The site on this GIY-YIG domain-containing protein from Opitutae poses a mixed chemical problem. A strand offers backbone hydrogen bonds, but around it aromatic and aliphatic side chains lie close to charged ones. A binder has to cover the greasy surface without stranding polar groups away from water.

The target sequence: MYFVYILVCAVTGRSYVGHTDHLIRRYRLHCEGGTRTTREKLLQPYVAHWELFPSRAAAMHRERYFKAGSGHRVRQDIVAASRHAFGPLG

The starting nanobody (VHH): QVQLVESGGGLVQAGGSLRLSCAASGFTSIIKQMGWYRQAPGKEREFVAAIIVVDDGPYYADSVKGRFTISRDNAKNTVYLQMNSLKPEDTAVYYCAVAAPRPGDPVLPEFYWGQGTQVTVSS

The predicted pose of the binder on its target:
């Protein structure tokens, strides 16, 4: 099984889309600054969303959808809902 | 007490159609995905179709594209599989599958499975 996931910076609301076969391990790597994107753009990320797929190819296809213009509105709605659920940021 | 109740299986001639349904109840977490897997005797369970709840995006195995259609009724937490142009190789037990966060952990997925419904396609 493969995850497609969306991380959000709790402070800025910036988001990152990725895929992995192990969500918790990949999330921990992002939190530790082990990816270029989280070192540069997503300090203190949280997992706003995940989906599961039976193959890496399907997960990669869905990842491209969220990164492209066709999936941008769905991604933005997910991010906005996640920020509402976590409440105001201090 | 999560429950998945399947119906609609049976015996049908090749080229025929069946409609499976699966009603989900007892979930305390928001359901993320609903779908169908199948298992023929002596074979591994394989993915058939799923619908992603956030945007109702359907996803199909290559072997069923163009013949099967997945849909859901959000008000009833029910997923459907319309199976057209059935072939003998579609013969299997079909399992409803639901993915949702494990209670108390929003990032840890849990799969829930129905008891299965037999689909038999005769040549």
């Amino acid at each position: 099984m493969y995850f497609v996931y969306i991380l959000v910076c709790a402070v800025t609301g910036r988001s990152y889309v990725g895929h992995t076969d192990h969500l918790i391990r990949r999330y921990r790597l992002h939190c530790e600054g082990g990816t270029r994107t989280t070192r540069e753009k997503l300090l203190q990320p949280y997992v706003a969303h995940w989906e599961l797929f039976p193959s890496r190819a399907a997960a990669m296809h869905r990842e491209r959808y969220f990164k492209a213009g066709s999936g941008h509105r769905v991604r933005q709605d997910i991010v906005a809902a996640s920020r509402h659920a976590f409440g105001p940021l201090g | 007490q999560v429950q998945l109740v399947e119906s609609g299986g049976g015996l049908v001639q090749a080229g025929g159609s069946l409609r499976l349904s699966c009603a989900a109840s007892g979930f305390t977490s928001i359901i993320k995905q609903m779908g169908w897997y199948r298992q023929a005797p002596g074979k591994e369970r394989e993915f058939v179709a799923a619908i992603i709840v956030v945007d109702d995006g359907p996803y199909y195995a290559d072997s069923v594209k163009g013949r099967f259609t997945i849909s859901r009724d959000n008000a009833k937490n029910t997923v459907y599989l319309q199976m057209n142009s059935l072939k003998p190789e579609d013969t299997a037990v079909y399992y409803c599958a639901v993915a949702a966060p494990r209670p108390g952990d929003p990032v840890l997925p849990e799969f829930y499975w129905g008891q299965g419904t037999q689909v038999t396609v005769s040549s």

All structures and outcomes here are computed predictions, and none has been checked by experiment. Residues are numbered sequentially along each chain, not by an antibody scheme.

At the start, the binder's CDR1 loop lays Lys32 against target Trp50, while Gln33 hydrogen-bonds to the backbone of target Leu52. CDR2 covers the target's Glu51, Phe53 and nearby helices, and CDR3 spreads from target Trp50 toward Ile24. All substitutions are in the binder, and each candidate is compared with the template, meaning the best design so far.

The first candidate puts valine in place of Lys32, lysine in place of Val54 and valine in place of Ala100. Taken together, these are predicted to disfavor binding strongly. In the template, Val54 rests against target His49 and Ile78, a place where a charge may be costly, and the other two residues border target Trp50. The candidate has no reliable pose, so its new contacts are unknown.

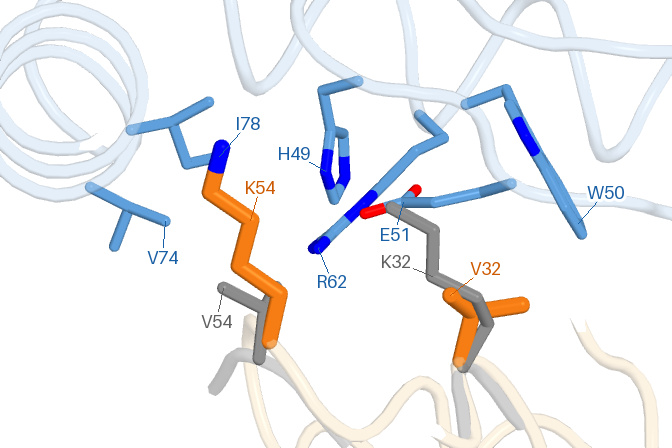
Lysine in place of Val54 and valine in place of Lys32, overlaid on the template's pose, with old side chains gray, new ones orange and target residues, including His49, Trp50 and Ile78, blue. Throughout, dashed lines are the polar contacts of just the one model drawn; the description keeps to bonds found in a majority of the models.

With aspartate in place of Pro106, alanine in place of Pro109 and aspartate in place of Phe111, the predicted binding outlook is sharply negative. Pro109 and Phe111 normally cover the target's Met1, Phe3, Trp50 and Leu52. No dependable complex emerges, but smaller side chains and added acids plausibly suit this hydrophobic patch poorly.

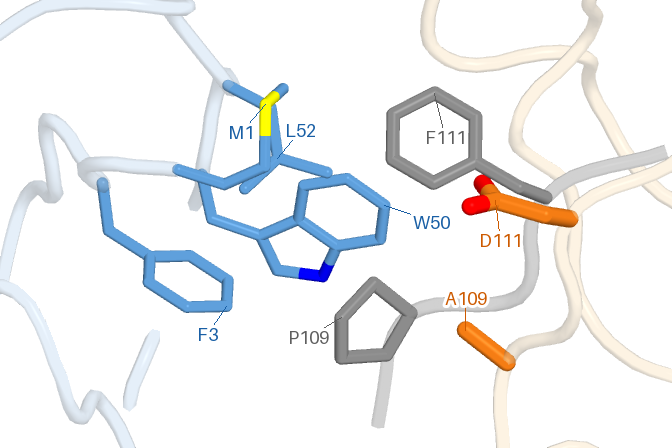
Alanine in place of Pro109 and aspartate in place of Phe111, overlaid on the template's pose near target Phe3, Trp50 and Leu52.

Once isoleucine is introduced in place of both Asp55 and Tyr59, the modelled interaction weakens greatly. Asp55 forms a salt bridge with target Arg62 and a hydrogen bond to target Tyr65, while Tyr59 lies over the target's Phe53, Pro54 and Ala58. Isoleucine supplies neither the charge nor the ring, which may be why the pose becomes uncertain.

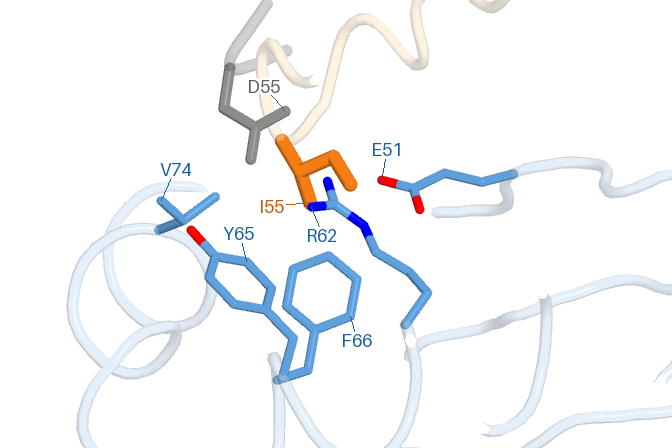
Isoleucine in place of Asp55, overlaid on the template's pose beside target Arg62 and Tyr65.

Here's the takeaway for tyrosine in place of Lys32, tryptophan in place of Asp55 and methionine in place of Pro106: predicted binding deteriorates severely. Tryptophan cannot keep the salt bridge to target Arg62, and methionine removes proline's constraint on CDR3. Without a trustworthy structure, the blame cannot be divided.

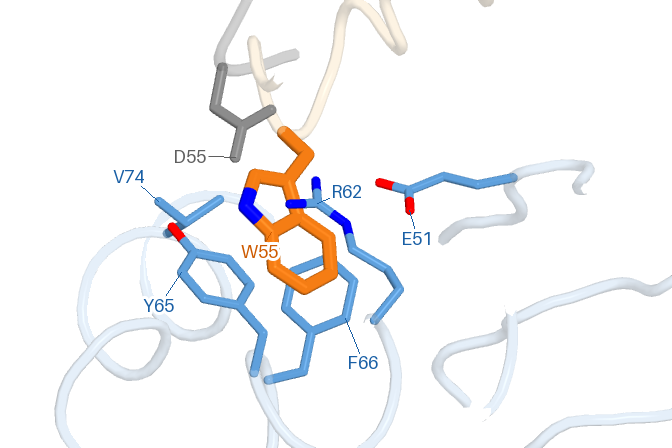
Tryptophan in place of Asp55, superposed on the template near target Arg62, Tyr65 and Val74.

As a set, serine in place of Lys32, tyrosine in place of Val54 and arginine in place of Pro106 are expected to disfavor binding heavily. The new contacts are unresolved. Serine may be too short to cover target Trp50 as lysine's hydrocarbon stem does, and tyrosine may crowd target His49 and Ile78.

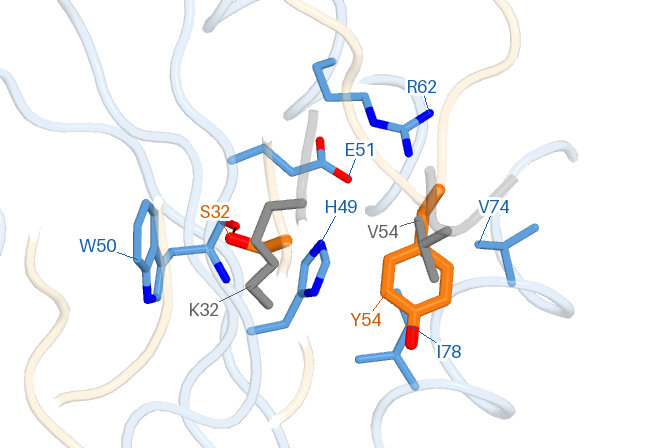
Tyrosine in place of Val54 and serine in place of Lys32, with target His49, Trp50 and Ile78.

For serine in place of Lys32 and tyrosine in place of both Asp55 and Val107, the computed binding outlook is very poor. Val107 ordinarily touches target Val47, and where a ring would go instead is unclear. Giving up the acid that pairs with target Arg62 is again a possible cost.

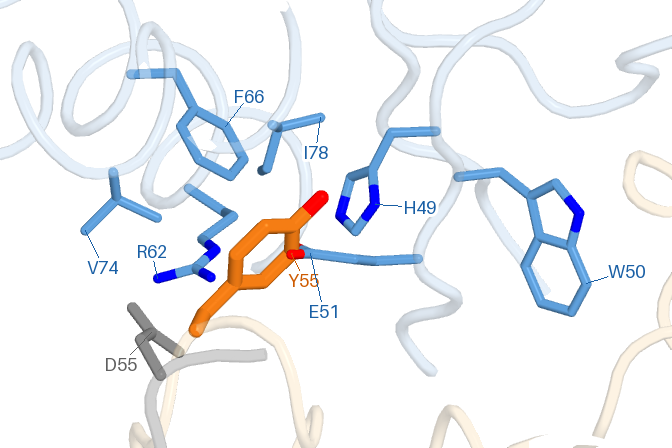
Tyrosine in place of Asp55, superposed on the template near target Glu51, Arg62 and Val74.

Once the binder carries valine in place of Ile52, glutamine in place of Asp55 and valine in place of Phe111, the predicted interaction is far weaker. The valines shorten side chains that reach the target's Phe53 and Leu52, respectively, and glutamine is polar but uncharged. These losses may add up, though no firm pose confirms it.

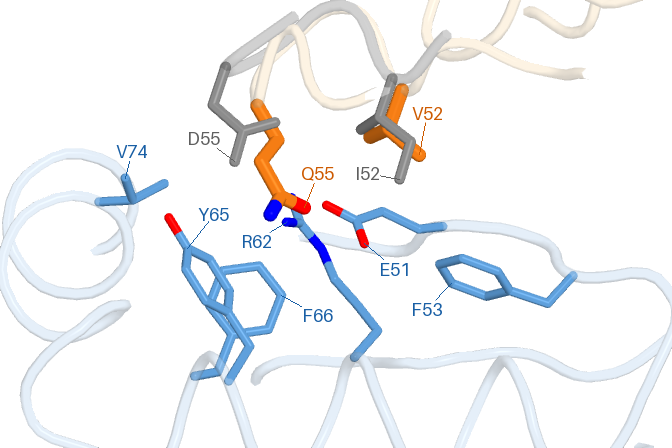
Glutamine in place of Asp55 and valine in place of Ile52, overlaid on the template's pose near target Phe53 and Arg62.

The takeaway for tyrosine in place of Ile52 and leucine in place of Pro106 is that modelled binding deteriorates greatly. In the template, Ile52 nestles among the target's Glu51, Phe53 and Arg62, and the backbone of Pro106 hydrogen-bonds to target Trp50. The ring might need CDR2 to adjust, or leucine might loosen CDR3, but there is no credible pose to distinguish these ideas.

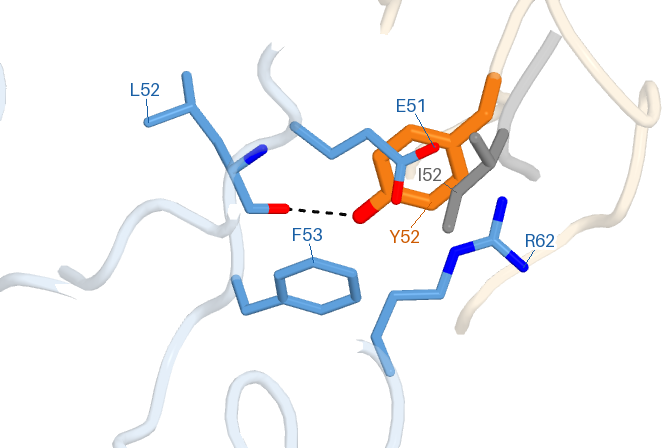
Tyrosine in place of Ile52, with target Glu51, Leu52, Phe53 and Arg62.

Phenylalanine in place of both Asp55 and Leu108 is predicted to disfavor binding by a wide margin. Leu108 leans on target Ile24, and phenylalanine at least keeps that position hydrophobic. Losing the charge beside target Arg62 is the more drastic chemical change, but the complex is too uncertain to show which matters.

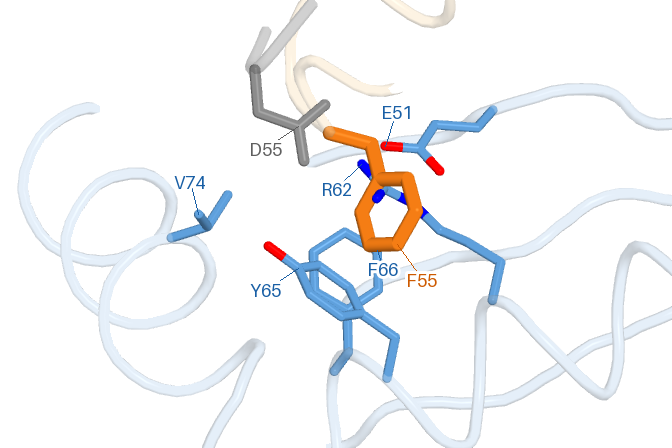
Phenylalanine in place of Asp55, superposed on the template near target Arg62, Tyr65 and Val74.

With leucine in place of Val54 and glutamate in place of Pro106, the expected binding outlook is strongly negative. Leucine adds only one carbon beside target His49 and Ile78, though it branches differently, while glutamate brings a charge near target Trp50. Either could disturb the fit, and the binder cannot be placed well enough to tell.

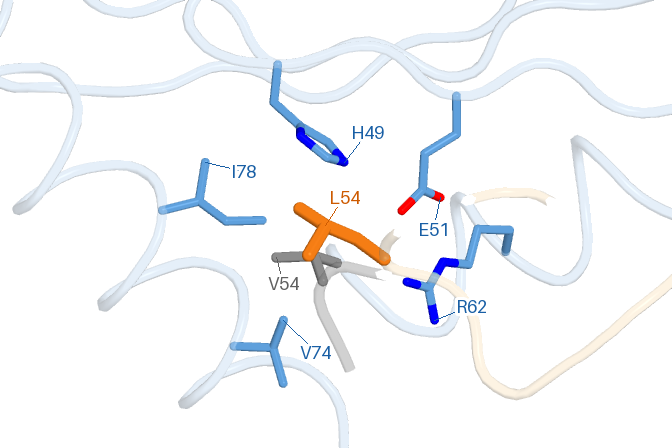
Leucine in place of Val54, with target His49, Val74 and Ile78.

Once arginine stands in place of Gln33 and tryptophan in place of Ile52, the computed interaction weakens drastically. Both original residues touch target Glu51, and Gln33 also bonds to the backbone of target Leu52. Two larger side chains may overfill this stretch despite arginine's complementary charge, although their positions remain undetermined.

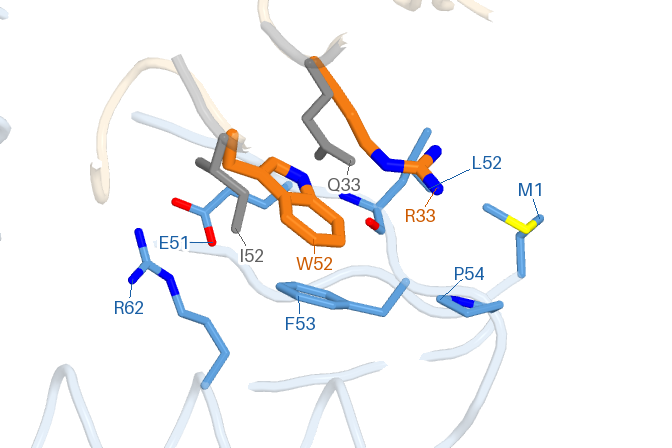
Tryptophan in place of Ile52 and arginine in place of Gln33, overlaid on the template's pose near target Glu51, Leu52 and Phe53.

Here's the takeaway for phenylalanine in place of Lys32 and serine in place of Gly57: predicted binding improves. Where lysine meets only target Trp50, the phenyl ring also reaches the target's His49 and Phe86, joining an aromatic cluster. In CDR2, glycine has no lasting contact, whereas serine hydrogen-bonds to target Arg62.

Elsewhere, binder Pro106 gains contact with target Phe86, but Asp55 loses its bond to target Tyr65, and Gln33 and Phe111 slip off the target's Glu51 and Met1, respectively. The gains seem to outweigh these losses, though neither substitution can be credited alone. Both are carried into the new template.

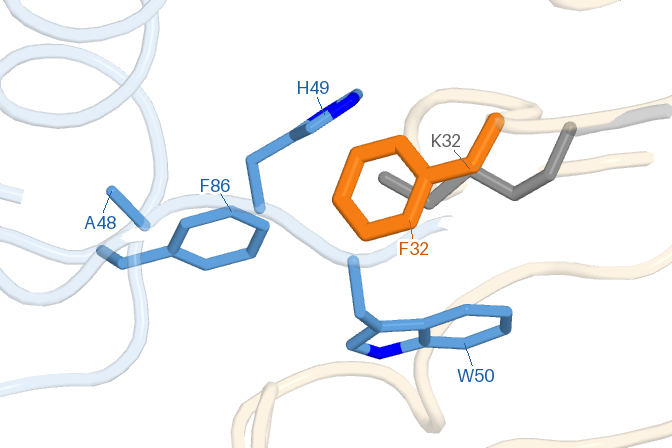
Phenylalanine in place of Lys32, with target His49, Trp50 and Phe86.

Taken together, arginine in place of Ile52 and glycine in place of Ser57 are predicted to disfavor binding strongly. Reverting to glycine removes the hydroxyl that bonds to target Arg62, and the new arginine could repel that same residue. Since the starting design docks with glycine here, arginine is the likelier culprit, but no settled pose backs this inference.

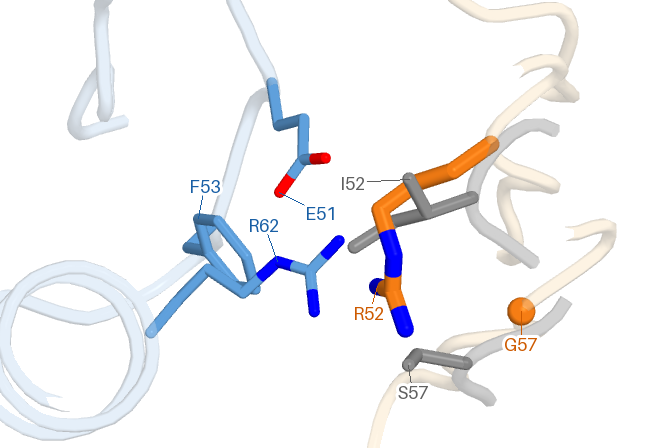
Arginine in place of Ile52 and glycine in place of Ser57, with target Glu51, Phe53 and Arg62.

For asparagine in place of Asp55 and arginine in place of both Tyr59 and Pro106, the modelled binding outlook is very unfavorable. Asparagine keeps aspartate's shape but cannot form the salt bridge to target Arg62. The arginines replace residues lying on nonpolar groups, the target's Phe53 and Pro54 at one site and Val47 and Phe86 at the other. Any of the three could account for the ill-defined complex.

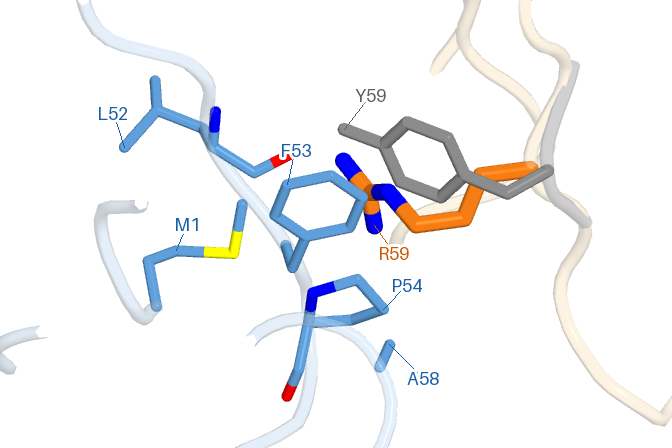
Arginine in place of Tyr59, superposed on the template near target Phe53, Pro54 and Ala58.

Once aspartate is introduced in place of Phe32, threonine in place of Val107 and glutamate in place of Leu108, the predicted interaction weakens. Aspartate keeps contact with target Trp50 but not His49 or Phe86. In this template Val107 reaches the target's Leu23, Ile24, Tyr27 and Val47, of which threonine holds only the last two. Glutamate merely grazes target Ile24, where leucine sits snugly.

Binder Pro106 also leaves target Phe86, while Gln33 and Pro109 regain the target's Glu51 and Leu52. On balance, polar side chains seem to cover these hydrophobic surfaces less well, and the template stays as it is.

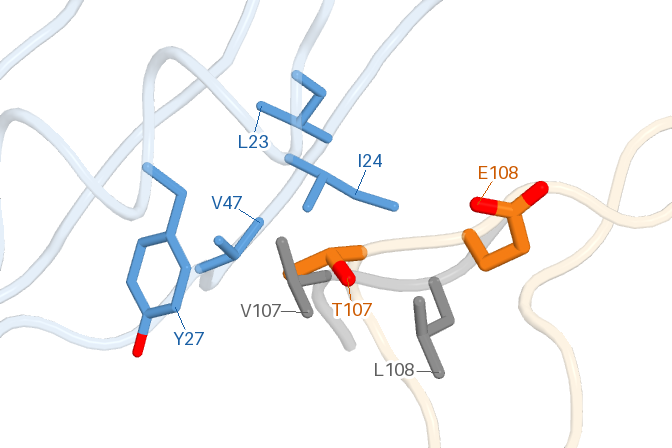
Threonine in place of Val107 and glutamate in place of Leu108, with target Leu23, Ile24, Tyr27 and Val47.

The takeaway for phenylalanine in place of Ala99 and methionine in place of Pro109 is that expected binding falls steeply. Both original residues are compact and lie against target Trp50, with Pro109 also touching target Phe3. There may be no room for larger groups here, though the candidate yields no reliable structure in which to check.

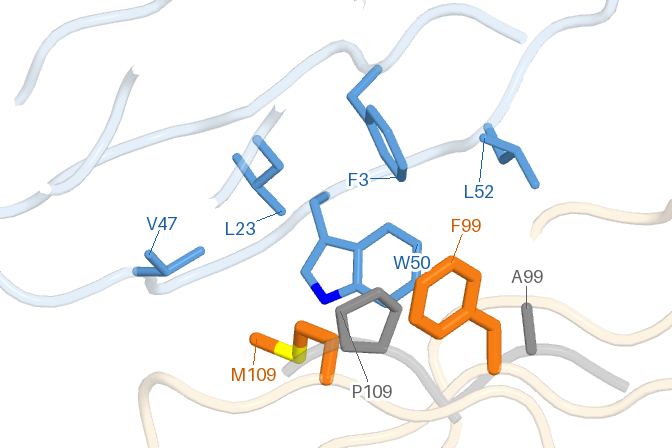
Phenylalanine in place of Ala99 and methionine in place of Pro109, with target Phe3, Trp50 and Leu52.

As a group, arginine in place of Ile30, tyrosine in place of Ile52 and glycine in place of Asp56 are predicted to favor binding. Tyrosine keeps isoleucine's contacts with target Glu51 and Phe53, gives up the one with Arg62 and adds a hydrogen bond to the backbone of target Leu52. Ile30 only brushes target Ala85, and neither its replacement nor either residue at position 56 holds a steady contact. Binder Asp55 recovers its bond to target Tyr65, while Tyr59 and Pro106 lose the target's Phe53 and Phe86.

The same tyrosine fares badly alongside leucine at position 106 in the starting design, so context matters. Glycine's flexibility might help CDR2 seat the ring, or the leucine may be the problem in that pair. All three substitutions enter the template.

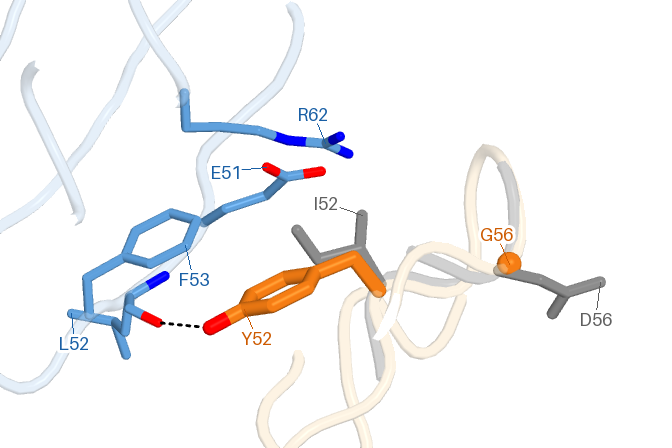
Tyrosine in place of Ile52 and glycine in place of Asp56, with target Glu51, Leu52, Phe53 and Arg62.

With aspartate in place of Val54 and glycine in place of Ala100, the computed binding outlook is sharply negative. Val54 now sits among the target's His49, Val74 and Ile78, where an acid would probably pay heavily for shedding water. Ala100 hardly meets target Trp50, but glycine could slacken CDR3. The new contacts cannot be established.

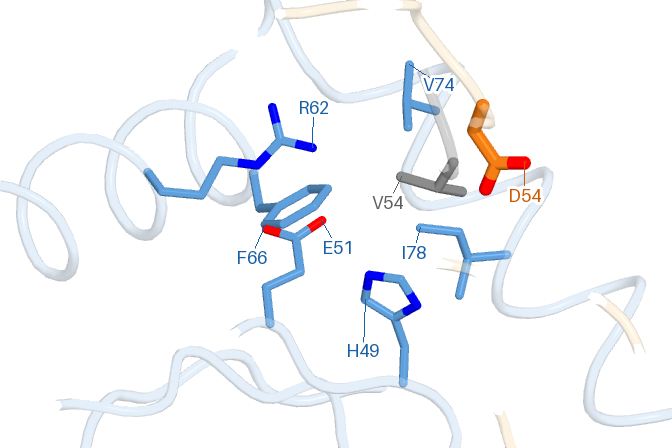
Aspartate in place of Val54, with target His49, Val74 and Ile78.

Once lysine is introduced in place of Ala100 and tyrosine in place of Pro106, the modelled interaction strengthens. Tyrosine preserves the backbone hydrogen bond to target Trp50 and adds contacts with the target's Val47, Ala48 and Phe86. Lysine, like alanine, only skims target Trp50. Binder Tyr59 and Val107 pick up the target's Phe53 and Leu23, although Asp55 now lies near the like charge of target Glu51.

The ring's wider coverage is the more visible explanation, but it is not tested alone. Proline is evidently dispensable here, so the earlier setbacks involving position 106 may reflect the particular side chains or their companion substitutions. Both changes are kept.

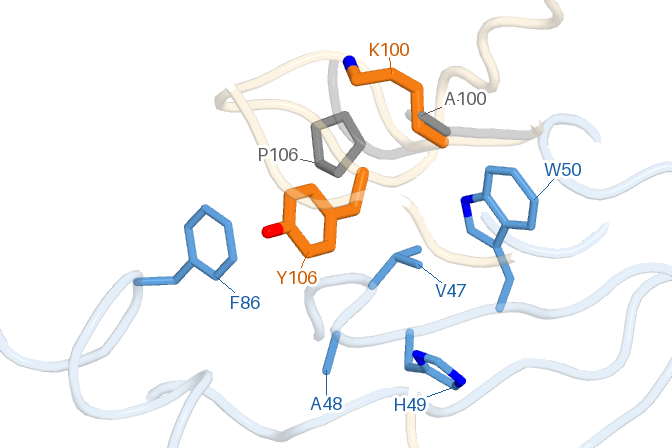
Tyrosine in place of Pro106 and lysine in place of Ala100, with target Val47, Ala48, Trp50 and Phe86.

This candidate is the best overall, with a confidently modelled interface and far better predicted binding than the start. It differs from the starting nanobody by Arg30, Phe32, Tyr52, Gly56, Ser57, Lys100 and Tyr106.

The final sequence: QVQLVESGGGLVQAGGSLRLSCAASGFTSRIFQMGWYRQAPGKEREFVAAIYVVDGSPYYADSVKGRFTISRDNAKNTVYLQMNSLKPEDTAVYYCAVAKPRPGDYVLPEFYWGQGTQVTVSS

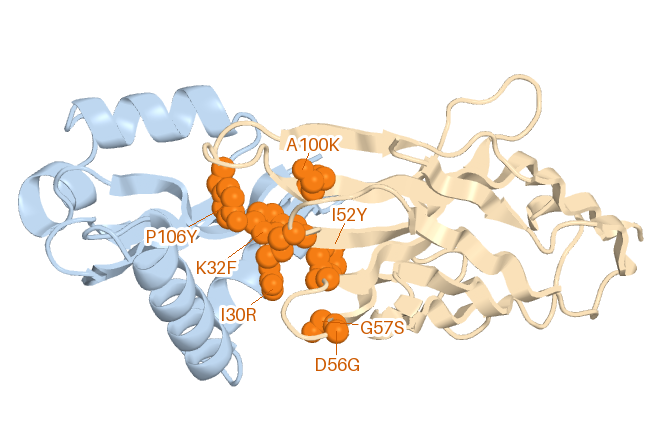
The whole final complex, with the target pale blue, the binder pale orange and the side chains that differ from the start as orange spheres.

The predictions favor a binder that hydrogen-bonds along the target's strand and covers the hydrophobic surface on either side. Aromatic rings suit binder positions 32 and 106, next to the target's Val47 to Trp50. Gln33 and, in the right setting, Tyr52 bond to the backbone of target Leu52, while Tyr59 covers target Phe53 and Pro54. Target Arg62 is best met by an acid at position 55, with a small hydroxyl at 57. Every candidate lacking Asp55 fares far worse, though each also carries other substitutions.

Elsewhere, the models prefer compact nonpolar residues at binder positions 54, 99 and 109, and hydrophobic ones at 107, 108 and 111. They argue against adding bulk at the compact sites, putting charges on the greasy patches, or setting a positive group against target Arg62. Because substitutions are always tried in groups, each of these preferences remains an inference.